# Substitutions in a nanobody against a bacterial thioesterase

The nanobody covered a mixed surface on a thioesterase from a Deltaproteobacteria bacterium: a helical face bearing both polar and hydrophobic side chains, the edge of a β-strand, and an aspartate-rich loop leading into that strand.

Target sequence: MGIVHHANYLRFCENARIVWLETHDKSYPEWLAMGLHFAVTHAELDFRLPARFDDDLEITTWLEWVRGASLAMAYRIECQGVLLLTGRTEHASINGEGRVRRLPKEDRVRLRKLARPDSGRSLPDGR

Starting nanobody: QVQLVESGGGVVQAGGSLRLSCAASGSDFKAVEQAWYRQAPGNVRRLVAAIQSSDGKKNYEDSVRGRFTISRDNAENTVSLQMNSLKPEDTAIYYCNVEVYFPDTGRIYTSWGQGTQVTVSS

Predicted starting complex, target first:
């Protein structure tokens, strides 16, 4: 139960990151067309309350920070308004050969304007 | 949020076929991923098949590869699982799961169907 259950949360977060990129930045295929994609380098989940496997979940995600060749995403997962867990993933920008590459300057500037540091880690957003 | 209605389960002889269907309804959502899971007695619920909305990529559990086919009909917001060459070990409750995005709120939700029993007799 636990191992399969935890993997589902990470998959939901990964999908949420893809949606976030598509709606606020570039889609994942657009990043790939530029020769870059994002590989997970760190992931953490902080479980606040137990969740049943079949709970209907609300997932909130945002960009926490961006650096020269990396970025971090943050997540909140709730059920019926109750916070179940918070999460965080860090990603390196890599090319098709797996080598770390700097993000283009234009993209770093754009992403920095979208970043919301610390807003979802220390307090609920109230909604 | 999104309401899911599953159909198509039942009892079938080994070697037979079934087609599961899951229709999603709700206002103004976009599917992110649509999936089928199954849960056999005494086991955890496990992914059987998934289809990504962005590129249509399909993923299958190894034990069903080549026998099951996931497909979707975006016009009717329906995901289906065609199950061929069924075996007794495919006996389980099958659950539809969707991950959806609501553009007007920016929120992402998951939703589960009620489950439909598939029983494969030898």
């Amino acid at each position: 139960m636990g191992i399969v259950h935890h993997a589902n949360y990470l998959r939901f977060c990964e999908n949420a990151r893809i949606v976030w990129l598509e709606t606020h930045d570039k889609s994942y295929p657009e990043w790939l067309a530029m020769g870059l994609h994002f590989a997970v380098t760190h992931a953490e989940l902080d479980f606040r309350l137990p969740a049943r496997f079949d709970d209907d979940l609300e997932i909130t995600t945002w960009l926490e920070w961006v650096r020269g060749a990396s970025l971090a995403m943050a997540y909140r997962i709730e059920c019926q308004g109750v916070l179940l867990l918070t999460g965080r993933t860090e990603h390196a920008s890599i090319n098709g050969e797996g080598r770390v590459r700097r993000l283009p300057k234009e993209d770093r500037v754009r992403l920095r304007k979208l970043a919301r540091p610390d807003s979802g880690r220390s307090l609920p957003d109230g909604r | 949020q999104v309401q899911l209605v599953e159909s198509g389960g039942g009892v079938v002889q080994a070697g037979g076929s079934l087609r599961l269907s899951c229709a999603a309804s709700g206002s103004d959502f976009k599917a992110v991923e649509q999936a089928w899971y199954r849960q056999a007695p005494g086991n955890v619920r496990r992914l059987v098949a998934a289809i990504q909305s962005s590129d249509g990529k399909k993923n299958y559990e190894d034990s069903v590869r080549g026998r099951f086919t996931i497909s979707r009909d975006n016009a009717e917001n329906t995901v289906s699982l065609q199950m061929n060459s069924l075996k007794p070990e495919d006996t389980a409750i099958y659950y539809c799961n969707v991950e959806v995005y609501f553009p007007d709120t920016g929120r992402i939700y998951t939703s589960w169907g009620q489950g439909t029993q598939v029983t494969v007799s030898s």

All structures and binding effects described here were computed, and none was measured. Residues are numbered sequentially along each chain, without an antibody numbering scheme.

In the starting model, the binder's CDR3 loop ran along the target strand from Leu57 to Ile59. CDR1 and parts of CDR3 met the target helix between Arg11 and Val19, while the binder's framework residues Tyr37, Arg45 and Trp112 gathered around target Phe53. Each step was compared with the working design, the best design up to that point.

## Step 1: Val32His and Arg107Tyr

Following Val32His and Arg107Tyr, the nanobody was predicted to bind the target far more weakly. Val32 in CDR1 had rested against target Val19, and Arg107 in CDR3 had formed a salt bridge with target Glu58. The variant could not be placed reliably, so its contacts were unknown. Losing either the hydrophobic fit or the charge pair could have mattered. Neither substitution was kept.

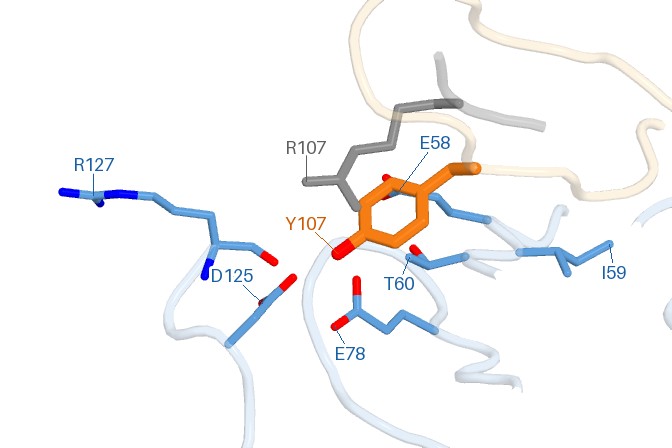
Arg107Tyr, laid onto the earlier design's pose near target Glu58, Ile59 and Thr60, with the old side chain gray, the new one orange and target residues blue. These views use one predicted model apiece and draw its polar contacts as dashes; only those that persist from model to model count as bonds in the text.

## Step 2: Asp55Ser

The modelled complex with the binder bearing Asp55Ser was likely tighter than with the working design. Neither aspartate nor serine at this CDR2 position made a lasting contact with the target, so the contacts did not explain the gain. Removing a negative charge may have helped against a site rich in acidic residues. This variant became the working design.

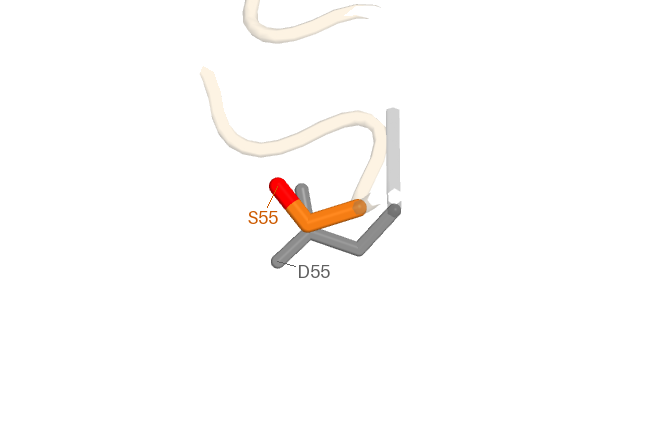
The binder's Asp55Ser, with no target residue close enough to be drawn.

## Step 3: Ile108Leu

Ile108Leu was worth a look, because it impaired predicted binding. Ile108 in CDR3 had nestled among target Ala16, Val19 and Ile59. Leucine kept the backbone hydrogen bond to Ile59 but traded Val19 for Asn15. Elsewhere, binder Arg107 gained a hydrogen bond to target Thr60, and binder Tyr37 left target Asn8. Isoleucine's branching probably fitted this hydrophobic patch better, and it stayed.

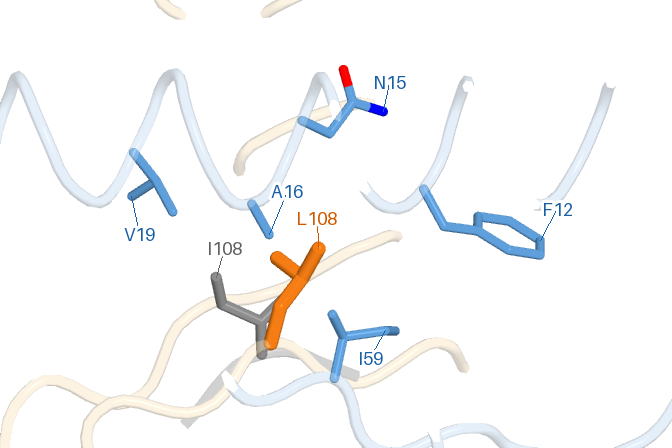
Ile108Leu among target Phe12, Asn15, Ala16, Val19 and Ile59.

## Step 4: Tyr101Trp

The takeaway for Tyr101Trp was that predicted binding held about steady. Tyr101 in CDR3 had lain against target Val19 and hydrogen-bonded to Thr23. Tryptophan preserved only the Val19 contact, suggesting that the hydrogen bond added little or that the larger ring made up for it. The working design kept tyrosine.

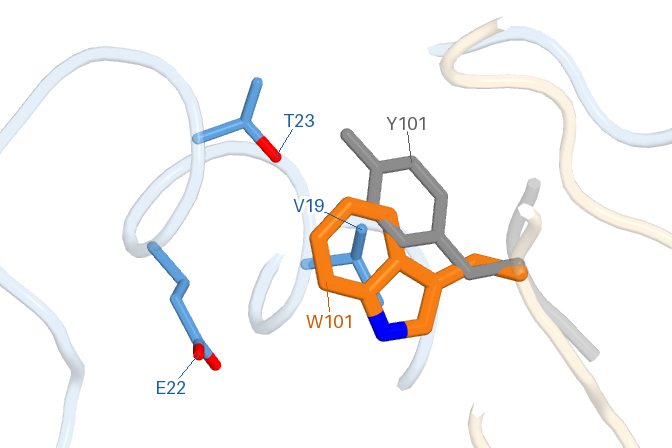
Tyr101Trp beside target Val19, Glu22 and Thr23.

## Step 5: Tyr101Gly

The binder with Tyr101Gly was expected to bind less avidly than the working design. Glycine only grazed target Val19 and lost the bond to Thr23. Binder Tyr37 and Trp112 also let go of target Phe53, although binder Ile108 picked up target Asn15. Set beside tryptophan, this suggested that a large side chain covering Val19 helped seat the nanobody. Glycine was dropped.

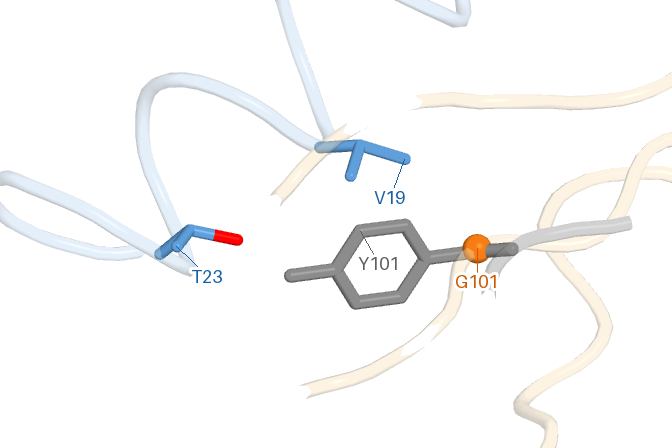
Tyr101Gly beside target Val19 and Thr23.

## Step 6: Val32Arg and Glu33Tyr

Following Val32Arg and Glu33Tyr, computed binding was much weaker. In CDR1, Val32 had touched target Asn15 and Val19, and Glu33 had hydrogen-bonded to Asn15. No dependable arrangement of the complex emerged. Two larger side chains may have crowded the helix, but their effects could not be separated, and both were discarded.

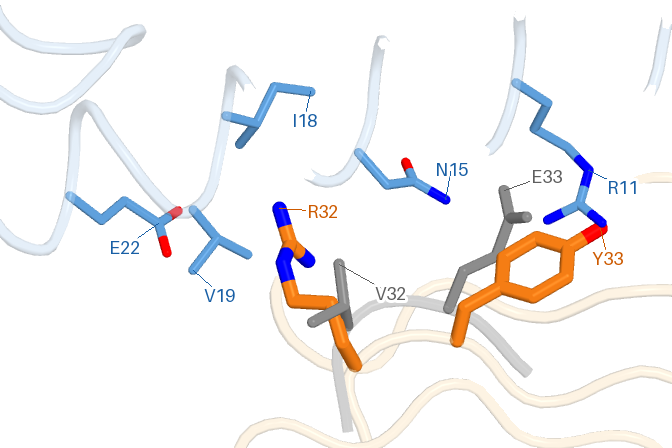
Val32Arg and Glu33Tyr near target Arg11, Asn15, Ile18, Val19 and Glu22.

## Step 7: Tyr101Phe

The modelled complex bearing Tyr101Phe was likely about as tight as before. Removing the hydroxyl cost the hydrogen bond to target Thr23, while the ring stayed on Val19. With the tryptophan and glycine results, this pointed to ring packing as the useful feature of the position. The working design was unchanged.

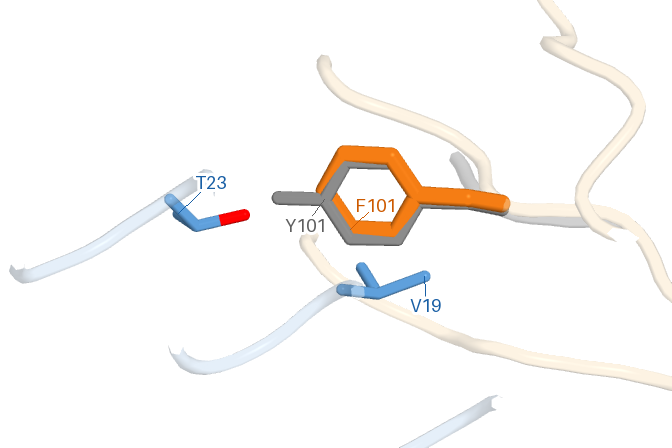
Tyr101Phe beside target Val19 and Thr23.

## Step 8: Glu99Asp and Tyr109Phe

The CDR3 pair Glu99Asp and Tyr109Phe merited a look, because it weakened predicted binding. The shorter Asp99 still hydrogen-bonded to target Asn15 but no longer reached Phe12. Phe109 leaned on target Glu58 as tyrosine had. Hydrogen bonds from binder Thr110 to target Leu57 and from binder Trp112 to target Asp56 were also lost. Reduced reach at position 99 was a plausible cause, though not isolated here. Neither substitution was kept.

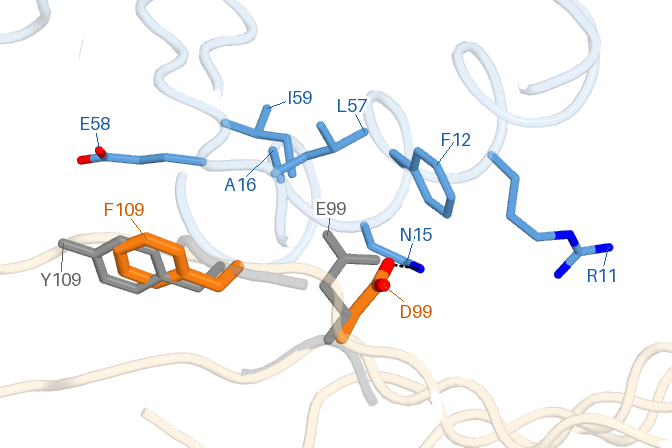
Glu99Asp and Tyr109Phe with target Phe12, Asn15, Leu57 and Glu58.

## Step 9: Glu99Asn

For Glu99Asn, the takeaway was that computed binding deteriorated. Like aspartate, asparagine held target Asn15 and lost Phe12. Binder Gln52 lost its hydrogen bond to Asn15 and binder Trp112 left target Asp54 and Asp56, while binder Ser54 gained a bond to target Glu22. Both shorter residues, charged or neutral, had missed Phe12, suggesting that glutamate's extra methylene mattered. Glu99 stayed.

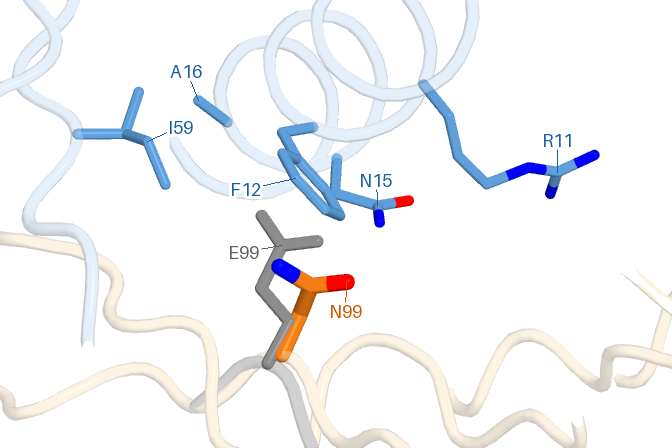
Glu99Asn near target Arg11, Phe12 and Asn15.

## Step 10: Ser54Arg and Arg107Ala

The binder with Ser54Arg and Arg107Ala was expected to bind far less avidly than the working design. Ser54 in CDR2 had only brushed target Glu22, whereas Arg107 had paired with target Glu58. The variant's position on the target was uncertain. As in step 1, suspicion fell on removing that salt bridge, but a second substitution clouded both cases. The pair was rejected.

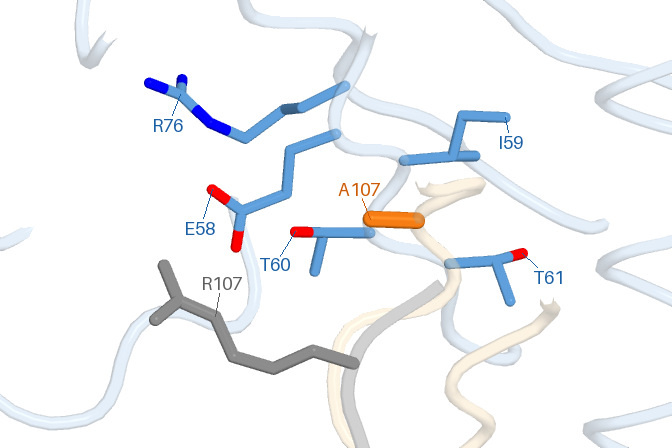
Arg107Ala, laid onto the earlier design's pose near target Glu58, Ile59 and Thr60.

## Step 11: Gln52Ile and Tyr109His

Following Gln52Ile and Tyr109His, the nanobody was predicted to bind more weakly. Gln52 in CDR2 had hydrogen-bonded to target Asn15, which the nonpolar isoleucine scarcely reached. His109 maintained tyrosine's contact with target Glu58. The missing hydrogen bond offered the simplest explanation, although histidine could have contributed. Neither was carried forward.

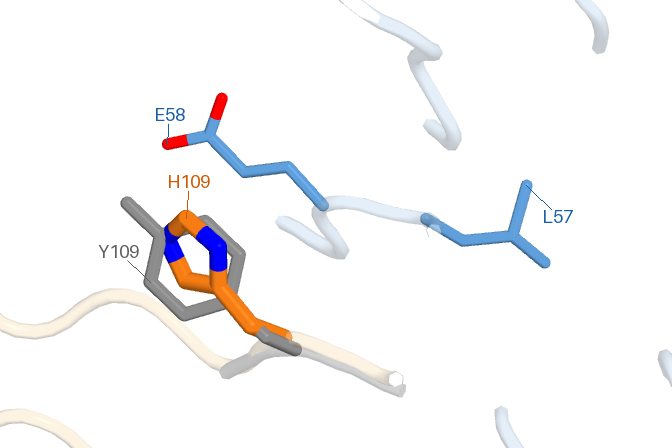
Tyr109His beside target Leu57 and Glu58.

## Step 12: Thr110Tyr

The modelled complex bearing Thr110Tyr was likely much looser than with the working design. Thr110 in CDR3 had sat against target Phe12 and bonded to the backbone of Leu57 through both its own backbone and its hydroxyl. The variant yielded no trustworthy pose. A tyrosine ring was probably too large for this space between helix and strand, and it was dropped.

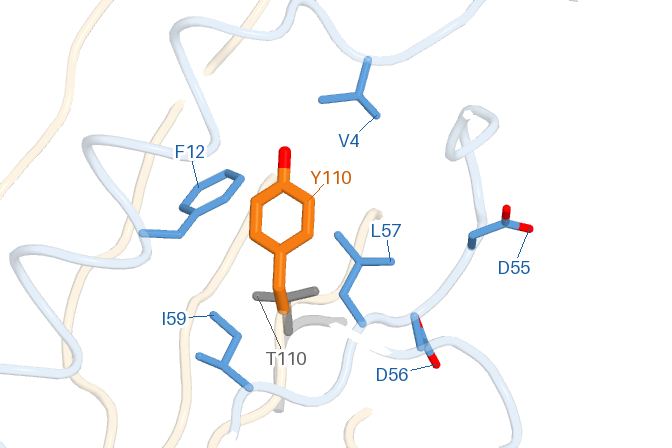
Thr110Tyr near target Phe12, Asp56, Leu57 and Ile59.

## Step 13: Glu33Gln

Glu33Gln deserved a look, because it sharply impaired predicted binding. Glutamine lost the hydrogen bond to target Asn15 and hardly met that residue. Binder Val32 and Tyr37 also lost contact with target Asn15 and Asn8, respectively. Because the two side chains are similar in size, charge was the likely issue: Glu33 lay near target Arg11 and had formed a salt bridge with it in the starting model. Glutamate was retained.

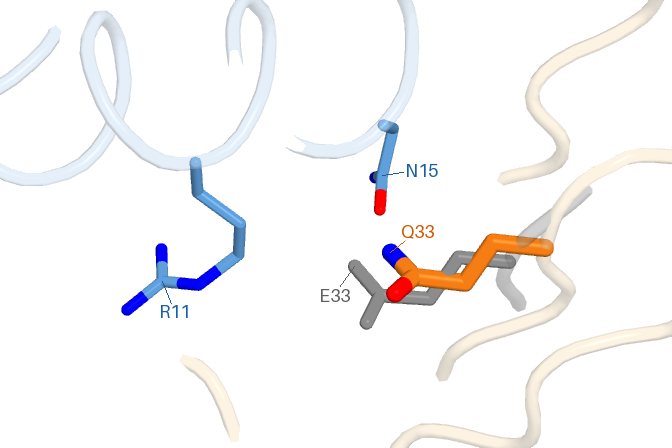
Glu33Gln beside target Arg11 and Asn15.

## Step 14: Ser111His

The takeaway for Ser111His was that modelled binding stayed about level. Serine in CDR3 had only skimmed target Asp56, whereas histidine lay against it and formed a hydrogen bond. Binder Trp112 gained target Val4, but binder Tyr37 lost target Phe53. These changes may have offset one another, and serine remained.

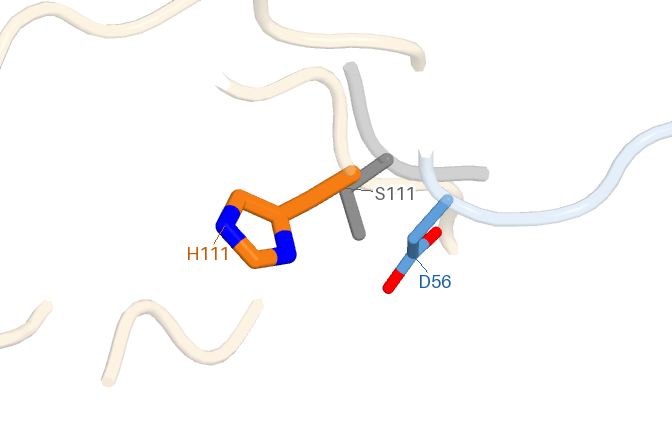
Ser111His beside target Asp56.

## Step 15: Thr110His

The binder with Thr110His was expected to bind much less avidly. Histidine touched target Phe12 and Leu57 and preserved the backbone pairing, though not the bond made by threonine's hydroxyl. Binder Glu99 lost target Phe12, and target Phe53 lost its contact with binder Tyr37 and its hydrogen bond with binder Trp112. As with tyrosine, a ring seemed too bulky here, and it was not kept.

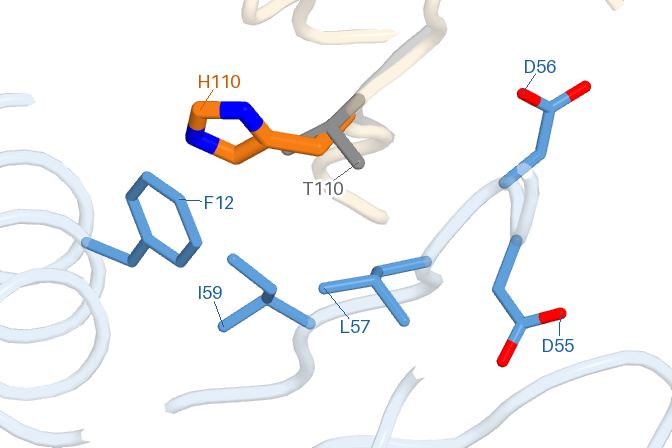
Thr110His near target Phe12, Leu57 and Ile59.

## Step 16: Ser54Leu and Asn97Asp

Following Ser54Leu and Asn97Asp, computed binding was far weaker. Both positions made only glancing contacts, which shifted from target Glu22 to Ile18 for position 54, and from target Phe12 to Arg11 for position 97 in CDR3. Binder Tyr101 gained packing against target Thr23, and binder Trp112 lost its backbone bond to target Asp56. These small changes did not explain so large a drop. Both substitutions were discarded.

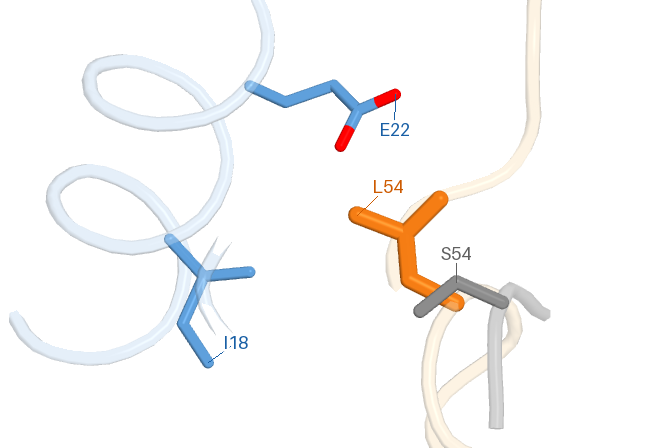
Ser54Leu near target Ile18 and Glu22.

## Step 17: Thr110Val

The modelled complex bearing Thr110Val was likely tighter than with the working design. Valine has threonine's shape, with a methyl in place of the hydroxyl. It gave up the side-chain hydrogen bond but kept the backbone pairing and the contact with target Phe12, and added packing against Leu57. Binder Tyr101 and Trp112 gained packing against target Thr23 and Val4, respectively, while some framework contacts with target Phe53 and Asp54 disappeared. Given the results with rings, this hydrophobic space appeared to prefer a compact, nonpolar occupant. Val110 joined Ser55 in the working design.

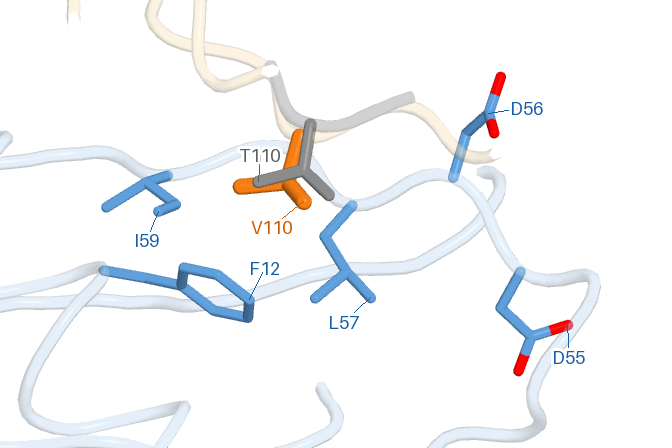
Thr110Val near target Phe12, Leu57 and Ile59.

## Step 18: Ser54Lys and Tyr109Ile

Ser54Lys with Tyr109Ile was worth a look, because it improved predicted binding. Ser54 had no persistent contact in the working design, whereas lysine reached target Glu22 and formed a salt bridge. Ile109 kept the contact with target Glu58 and added Asp56. Binder Arg45 moved from target Phe53 to a salt bridge with target Asp54. Both charge pairing and packing may have helped, but neither substitution was tested alone, and arginine at position 54 had not rescued the pair in step 10. Both were carried forward.

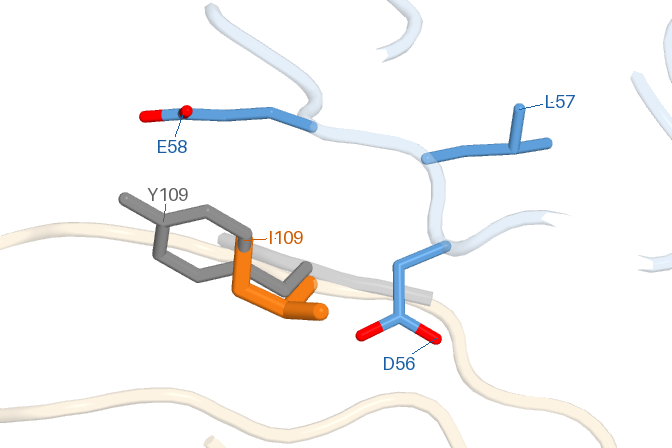
Tyr109Ile beside target Asp56, Leu57 and Glu58.

## The design with Ser54Lys, Asp55Ser, Tyr109Ile and Thr110Val

The best design overall carried these four substitutions. It was predicted to bind far better than the starting nanobody, and its interface was modelled with confidence.

Final sequence: QVQLVESGGGVVQAGGSLRLSCAASGSDFKAVEQAWYRQAPGNVRRLVAAIQSKSGKKNYEDSVRGRFTISRDNAENTVSLQMNSLKPEDTAIYYCNVEVYFPDTGRIIVSWGQGTQVTVSS

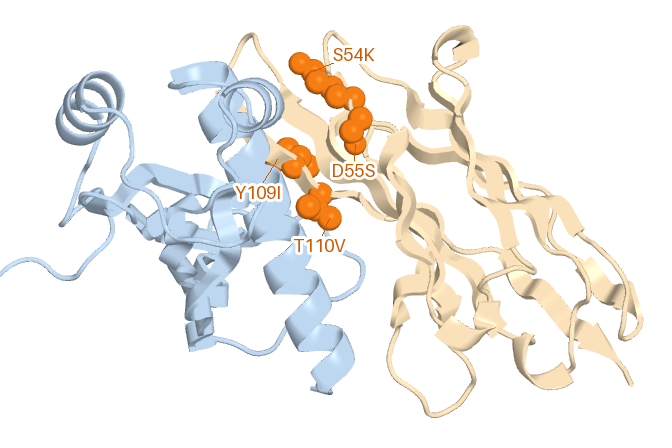
The whole final complex, with the target pale blue, the binder pale orange and the side chains that differ from the start as orange spheres.

## What this target wants from a binder

Along the target strand, the predictions favored backbone pairing with Leu57 and Ile59, supported by β-branched hydrophobic side chains at binder positions 108 and 110: isoleucine and valine, respectively. Along the helix, they favored binder Glu33 near target Arg11 and Asn15, binder Glu99 reaching both Phe12 and Asn15, and an aromatic ring at binder position 101 over target Val19. Away from direct contact, serine was preferred to aspartate at binder position 55.

Other preferences rested on paired substitutions and were less certain. These were binder Arg107 and Lys54 opposite target Glu58 and Glu22, binder Val32 and Gln52 around target Asn15, and binder Ile109 across target Asp56 and Glu58.

The predictions argued against rings at binder position 110, leucine at 108, glycine at 101, a shorter side chain at 99 and a neutral amide at 33. Overall, they favored well-fitted side chains and well-placed charges more consistently than additional hydrogen bonds.